# A nanobody against a bacterial NadR/Ttd14 AAA domain protein

The target is a bacterial NadR/Ttd14 AAA domain-containing protein, and the sequence used here may be a single domain of it. The site is a hydrophobic patch where two helices, neighbouring strands and both ends of the chain meet, with charged residues at its rim.

Target sequence: MAGNLKVGVVGACGTGKSELVTRLKKRGIDAHHIAQEHSYTPHMWQIVTNPDILIYLKVSFNVSLERKNFNLTFDEFNEQLQRLRHAEAHADLIINTDSLTPDEVFEDVMTSLLEI

Starting nanobody: QVQLQESGGGLVQPGGSLRLSCAASGSDFKIIGMGWYRQTPGNQRELVATIITGAEPTYADSLKGRFTISRENAENTVYLQMNSLKPEDTAIYYCKYVVKEGGGPLEAYWGQGTQVTVSS

Modelled complex:
């Protein structure tokens, strides 16, 4: 209970939320991916998780398509970004994943939390 | 606001040991992580060891095995156990806390620095 941090991870499709959460959990961190990109409630991430640390993963449309092999239109992607606006504004870390592997995203997070 | 108090530095002979401590006080903060850094004159601060709350410690490669970071949860205190000290370990050692105060952004706090001198 005491000393336990809850970490929330949000981002559009193709950002690797689950990959980051898995790696954080392996290090003992209480991490949750939050499907904010599918919610019309702007602050759903607070209601369902209320994390101590919010991590926002960014991705460009083209990279998202490549990573997920989704039949996703640009309009659908932009709607996900709209649903994420509140979370983006409250994020403690914002990581652009376009040029990063899942391992590199994890290392960037672990470094960035302490390099304030 | 968070206040940090370092202690445990001093003069020691090569091969000796020291234990640094750094206590955080204040209200309404959660500790995200803690670390130890060191600095010699004319150089940038370099990482010694860090620990994110709930995670395993991380160390600078060159110091692994000689230095151990640990924390005491009940007292918001981080320690650095330094063994087999060498003259090149002579530096000012700084603790760093990264915290969240209430619903605010991440904030970093640094200790005042404590001198460690390793000399015959």

Every structure and binding outcome here is computed, not measured. Residues are numbered sequentially along each chain, without an antibody numbering scheme.

In the starting model, CDR1 sets Ile32 against target Leu5 and Ile53, while CDR2 lays Ile52 across target Met110, Leu113 and Leu114. CDR3 covers the target's C-terminal end and pairs Lys100 with target Asp92.

## CDR3 and the edges of the site

The first variant, Lys30Ile/Leu106Arg, is predicted to bind more tightly than the start. Ile30 gives up the lysine's salt bridge to target Asp52. Arg106 lies against target Ile53 and Ile116, as the leucine does, and adds hydrogen bonds to the backbone of target Asp92, Ser112, Leu113 and Glu115. Arginine suits the exposed carbonyls at a helix end, which plausibly outweighs the lost salt bridge, though neither edit is tested alone. Both carry forward in the best design so far.

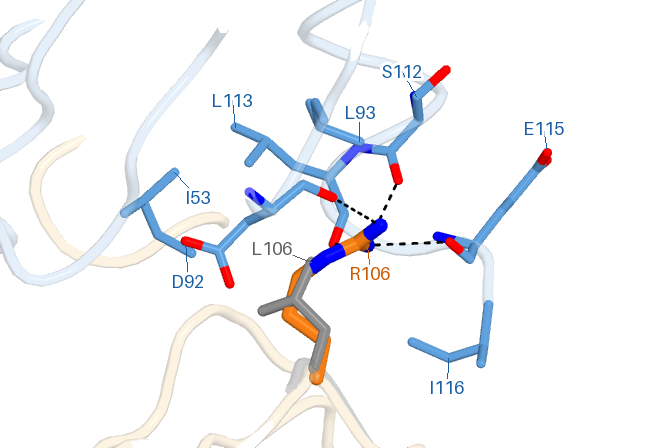
Leu106Arg among target Ile53, Asp92, Ser112, Leu113, Glu115 and Ile116, with the old side chain gray, the new one orange and target residues blue. These views use one predicted model apiece and draw its polar contacts as dashes; the text follows the consensus of the predictions, so the two can differ.

With Ile31Val/Glu107Val, predicted binding is about the same, and the edits are not kept. Val31 loses a faint contact with target Leu5, and position 107 only grazes target Ile116 as either residue. Both positions look peripheral.

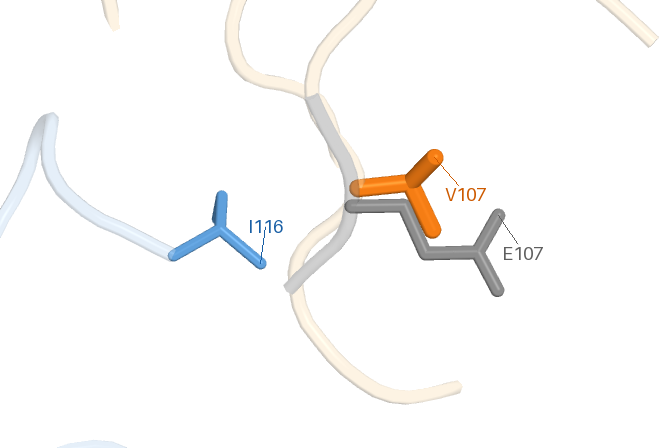
Glu107Val beside target Ile116.

Thr50Ile/Thr58Gly is expected to be a weaker binder than the best design so far. Ile50 rests on target Leu114 as the threonine does, but Gly58 has no hydroxyl to keep Thr58's hydrogen bond to target Arg27. That loss, perhaps with a looser backbone, is a likely cost, despite a new contact between binder Ile32 and target Leu113.

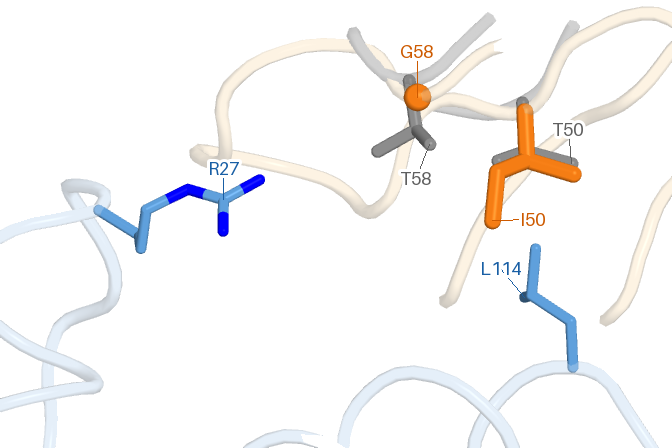
Thr50Ile and Thr58Gly with target Arg27 and Leu114.

## CDR1 and the hydrophobic patch

For Ile32Gln/Arg106Trp, predicted binding is far weaker. The variant has no reliable placement on the target, so its contacts cannot be read. On chemical grounds, glutamine brings a polar amide to target Leu5 and Ile53, and tryptophan cannot reproduce arginine's spread of hydrogen bonds.

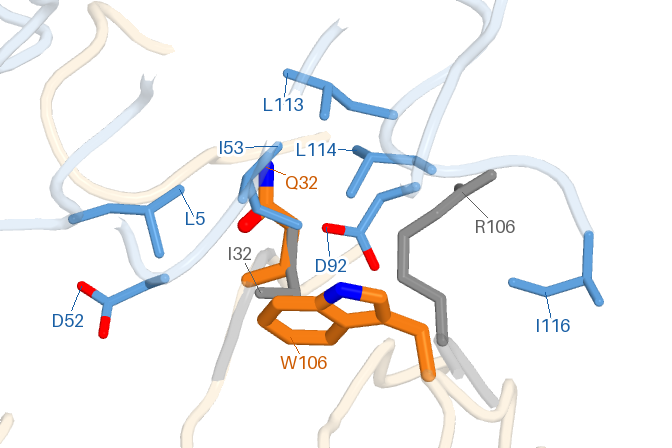
Arg106Trp and Ile32Gln, with the variant laid onto the earlier design's pose, near target Leu5, Ile53, Asp92 and Ile116.

Ile32Thr/Glu107Gln is predicted to bind much more weakly. Thr32 still meets target Leu5 and Ile53, and Gln107 stays marginal, while binder Arg106 loses its bond to target Asp92. Since position 107 has already tolerated valine, suspicion falls on Thr32, whose hydroxyl would have to shed water against a greasy surface.

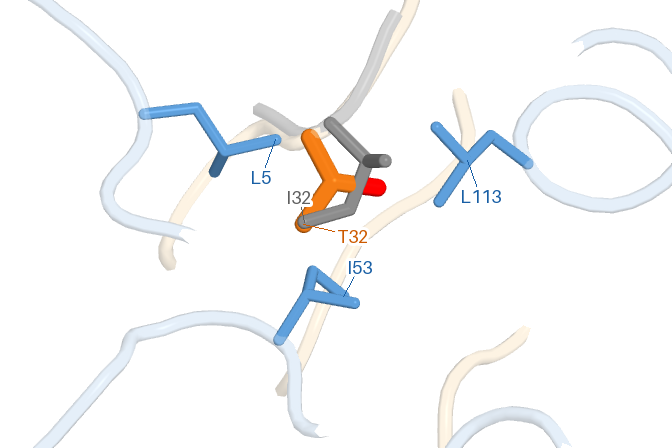
Ile32Thr with target Leu5, Ile53 and Leu113.

Gly33Met/Ala55Asn is expected to be a far weaker binder, and the model gives no trustworthy pose. In the best design so far, Gly33 skims target Leu114 and Ala55 sits against target Arg27 and Ile29. Either larger side chain could crowd the interface.

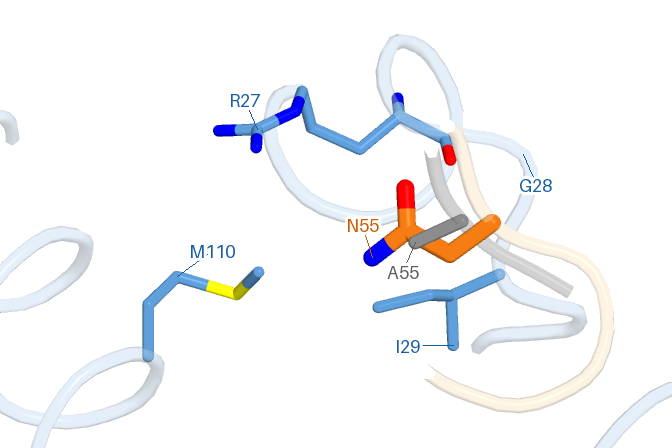
Ala55Asn near target Arg27, Gly28, Ile29 and Met110.

## CDR3 at the acidic rim

Lys100Asn/Ala108Ser makes predicted binding much weaker. Asn100 keeps the hydrogen bond to the backbone of target Asp52 but, being neutral, loses the salt bridge to target Asp92. Binder Arg106 also lets go of target Glu115. New bonds from Ser108 and Lys96 to the backbone of target Ile116 do not compensate, which suggests that the charge pair matters.

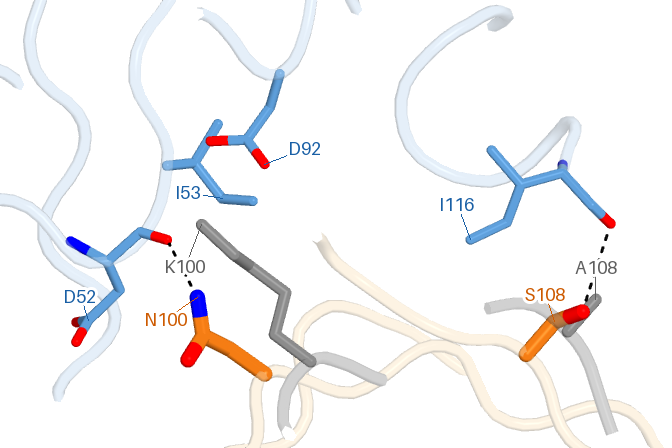
Lys100Asn and Ala108Ser with target Asp52, Ile53, Asp92 and Ile116.

The variant Gly54Asn/Lys100Thr is predicted to bind far more weakly. Thr100 makes neither the salt bridge to target Asp92 nor the bond to target Asp52, whereas position 54 has only glancing contacts before and after. Removal of the lysine is the edit this variant shares with the previous one, and the likelier cause.

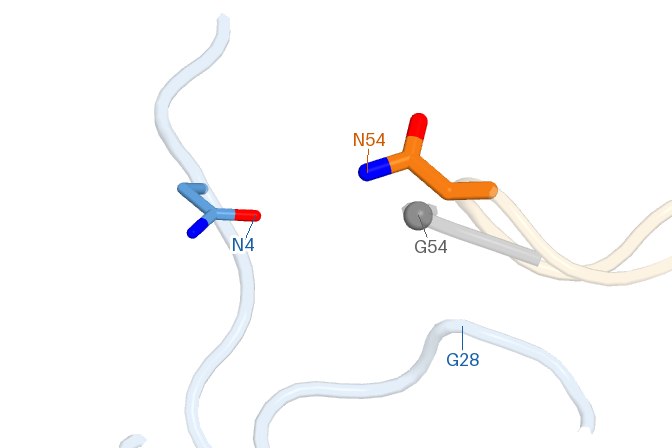
Gly54Asn beside target Asn4 and Gly28.

## The target's N-terminal segment

With Ile31Thr/Gly33Pro, predicted binding is much weaker. The new residues actually touch more than the old, Thr31 reaching target Gly3 and Pro33 meeting target Leu5 and Leu114. But the binder shifts: Ile32 leaves target Leu5 and Ile53, and Ile52 leaves target Met110. Proline's rigid ring may be displacing better hydrophobic packing than it supplies.

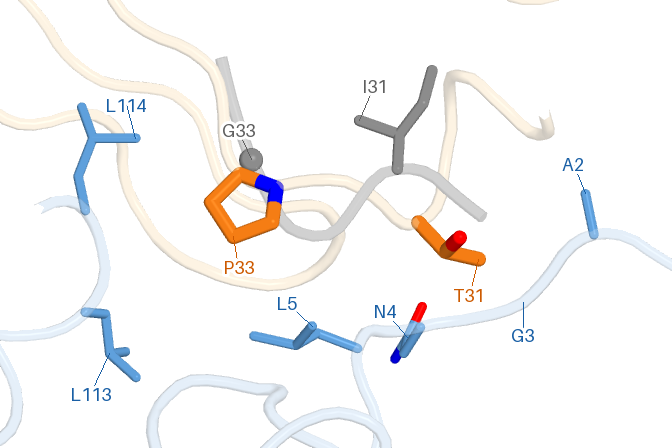
Ile31Thr and Gly33Pro, with the old binder laid onto the new pose, near target Ala2, Gly3, Leu5 and Leu114.

Ile32Leu/Thr53Asp is expected to be a weaker binder. Leu32 keeps the isoleucine's partners, and Asp53 trades the threonine's packing on target Gly3 and Asn4 for hydrogen bonds to the backbone of target Asn4 and Leu5. These contacts do not explain the decline, though leucine's different branching might fit less well.

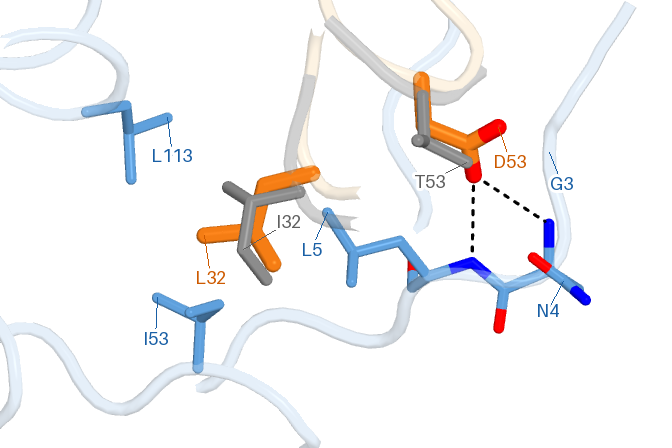
Thr53Asp and Ile32Leu with target Gly3, Asn4, Leu5, Ile53 and Leu113.

## CDR2 and CDR3 along the helices

Ile52Val/Glu56Asn leaves predicted binding essentially unchanged. The shorter Val52 holds target Met110 and Leu114 but no longer reaches Leu113. Asn56 bonds through its backbone to target Arg27, which the glutamate only brushes. The changes may offset each other or both be minor, and neither is carried forward.

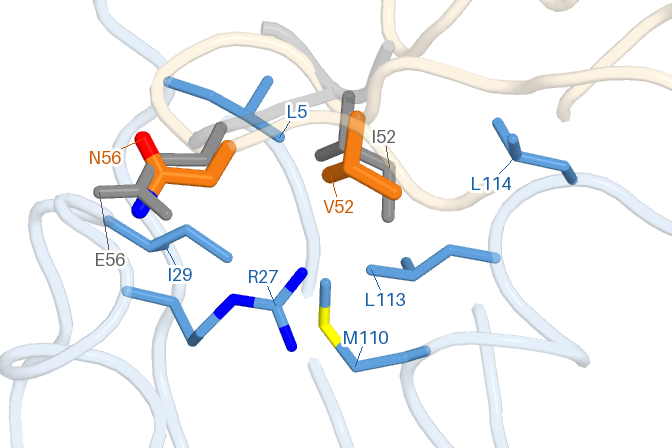
Ile52Val and Glu56Asn with target Arg27, Met110, Leu113 and Leu114.

Pro57Gly/Arg106Tyr is predicted to bind far more weakly. Tyr106 lies against target Ile53, Leu113 and Ile116, but of the arginine's backbone partners it retains only Leu113. Aromatic packing seems a poor substitute for that network. Gly57 also loses a light touch on target Arg27 and may make CDR2 floppier.

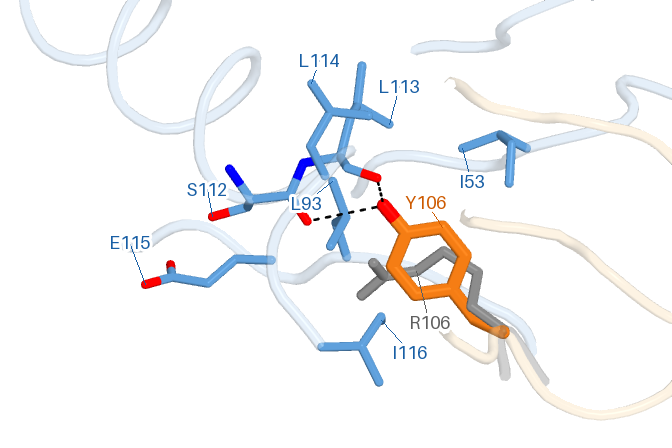
Arg106Tyr among target Ile53, Ser112, Leu113, Glu115 and Ile116.

Gly54Gln/Ala55Val is expected to bind about as well as the best design so far, which stays in place. Gln54 finds no stable partner, and Val55 keeps target Arg27 but loses Ile29. Binder Thr53 moves off target Leu5 to engage Arg27 and Gly28, so this turn appears able to resettle at little cost.

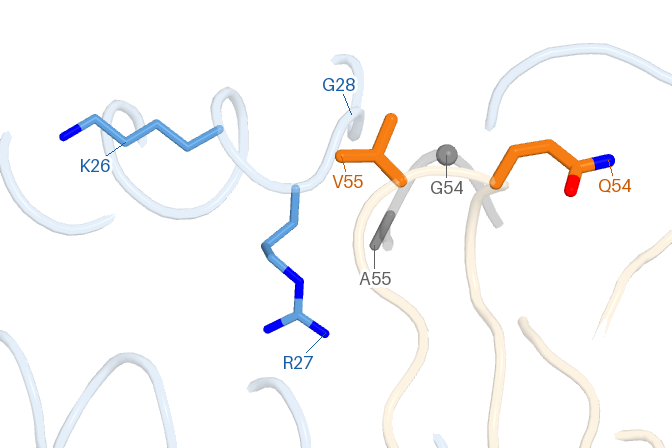
Ala55Val and Gly54Gln, with the old binder laid onto the new pose, beside target Lys26, Arg27 and Gly28.

For Thr53Asp/Gly54Asn, predicted binding shows no clear change, and the pair is set aside. Asp53 loses target Gly3 but bonds to the backbone of target Leu5, while Asn54 merely brushes target Asn4. Each edit has appeared in a variant with weaker predicted binding, so their tolerance here points toward their earlier partners, Ile32Leu and Lys100Thr.

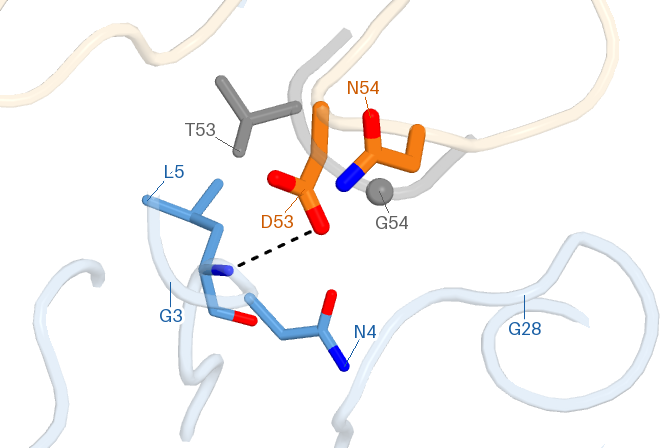
Thr53Asp and Gly54Asn with target Gly3, Asn4, Leu5 and Gly28.

## The target's C-terminal end

Ile52Val/Arg106Gly is predicted to bind more weakly. Val52 again falls short of target Leu113. Gly106 loses all the arginine's hydrogen bonds and scarcely reaches target Ile116, and binder Thr58 loses its bond to target Arg27. Because Val52 is tolerated in another pairing, the missing arginine is the more probable cause.

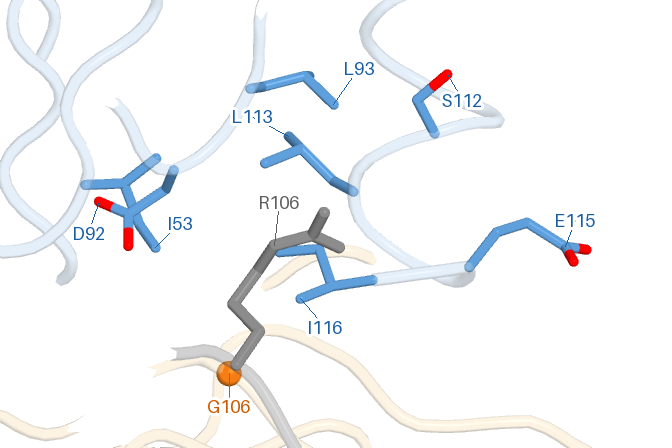
Arg106Gly with target Ile53, Asp92, Ser112, Leu113, Glu115 and Ile116.

With Gly33Phe/Val98Ile, the nanobody is expected to be a much weaker binder. Phe33 presses on target Leu114, and Ile98 extends from that leucine to target Glu115 and Ile116. Meanwhile, binder Arg106 loses its bonds to target Asp92 and Leu113, as though the added bulk upsets the fit. Methionine, proline and phenylalanine at position 33 all accompany large losses, though always alongside another edit.

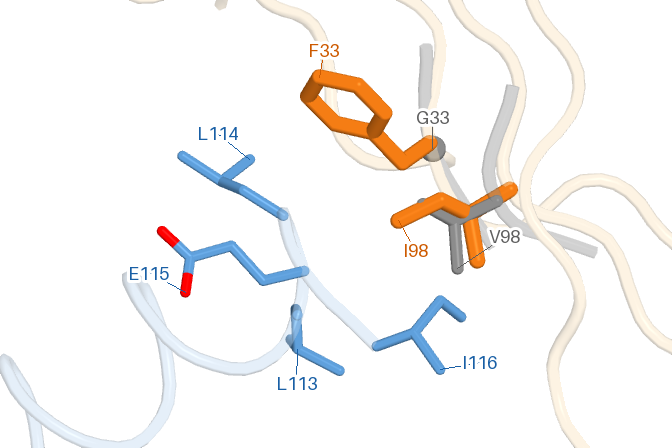
Val98Ile and Gly33Phe against target Leu113, Leu114, Glu115 and Ile116.

Ile31Val/Arg106Thr gives far weaker predicted binding. Thr106 retains only the packing on target Ile116, and binder Thr58 again parts from target Arg27. Val31 makes no lasting contact and is tolerated earlier, so position 106 is probably responsible. The contacts do not clearly say why this variant suffers more than the one with Gly106.

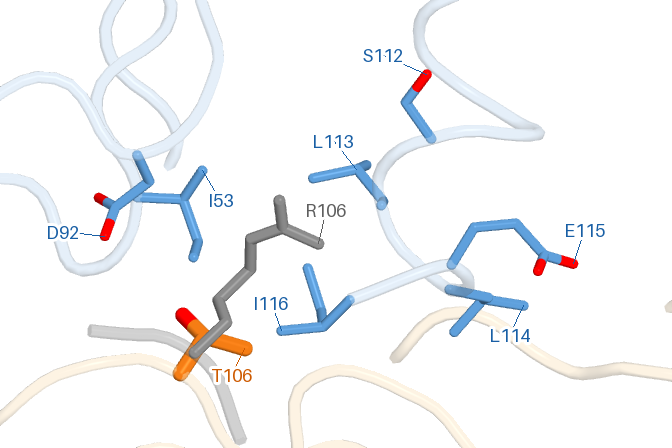
Arg106Thr with target Ile53, Asp92, Ser112, Leu113, Glu115 and Ile116.

## The hydrophobic patch and its flanks

Ile32Val/Glu56Leu is predicted to bind more tightly. Val32 keeps target Ile53 and exchanges target Leu5 for Leu113, remaining nonpolar and beta-branched. Where Glu56 only grazes target Arg27, the backbone of Leu56 hydrogen-bonds to both its backbone and its side chain. Leucine may therefore act through loop shape, although Asn56 also gains a backbone bond without a net benefit. The credit cannot be divided, and both edits join the best design so far.

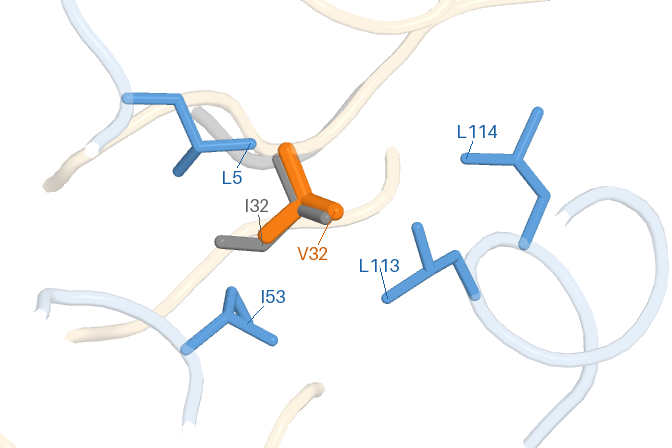
Ile32Val with target Leu5, Ile53, Leu113 and Leu114.

Made on that design, Ile30Leu/Val32Ala is expected to be a far weaker binder. Leu30 sits more closely on target Leu5 and Asp52 than the isoleucine does, but Ala32 loses the valine's packing on target Ile53 and Leu113 and only skims the patch. A lone methyl group probably leaves this space underfilled. Neither edit is kept.

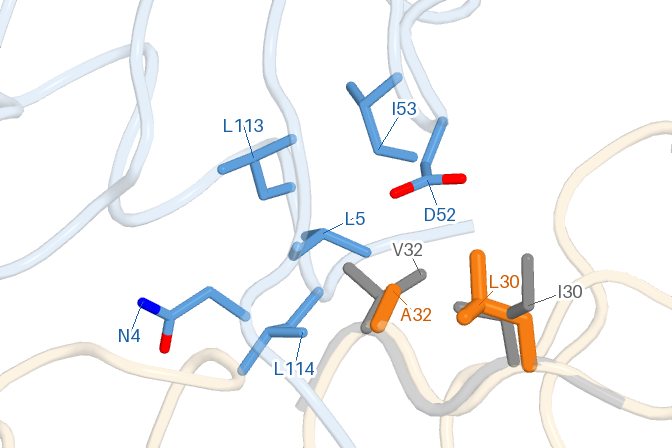
Val32Ala and Ile30Leu with target Leu5, Asp52, Ile53, Leu113 and Leu114.

## The interface as a whole

The best design overall is Lys30Ile/Ile32Val/Glu56Leu/Leu106Arg. Its predicted binding is far stronger than that of the starting nanobody, and its interface is modelled with confidence.

Final sequence: QVQLQESGGGLVQPGGSLRLSCAASGSDFIIVGMGWYRQTPGNQRELVATIITGALPTYADSLKGRFTISRENAENTVYLQMNSLKPEDTAIYYCKYVVKEGGGPREAYWGQGTQVTVSS

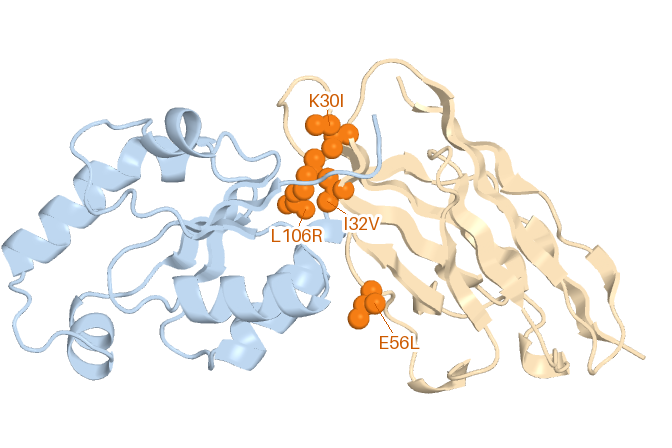
The whole final complex, with the target pale blue, the binder pale orange and the side chains that differ from the start as orange spheres.

The predictions favor a closely fitted hydrophobic centre. Binder position 32 does best as valine or isoleucine against target Ile53 and its neighbouring leucines. Binder position 52 accepts either residue over target Met110 and Leu114, with Thr50 and Val98 also covering that leucine and Lys96 bonding to its backbone.

Around this centre, they favor long, positively charged side chains in CDR3: Arg106 to bond with the target backbone at Asp92 and the end of the C-terminal helix, and Lys100 to pair with target Asp92. On the other flank, Thr58 and the backbone of Leu56 and Pro57 hold target Arg27. Binder positions 31, 53 to 55 and 107 tolerate at least some substitutions.

Because the edits come in pairs, each of these preferences is an inference. With that caution, the predictions argue against replacing binder Arg106 or Lys100, giving Gly33 a bulky or rigid side chain, or making position 32 polar, very small or differently branched. Extra packing at the edges does not appear to repay the loss of these central contacts and charged anchors.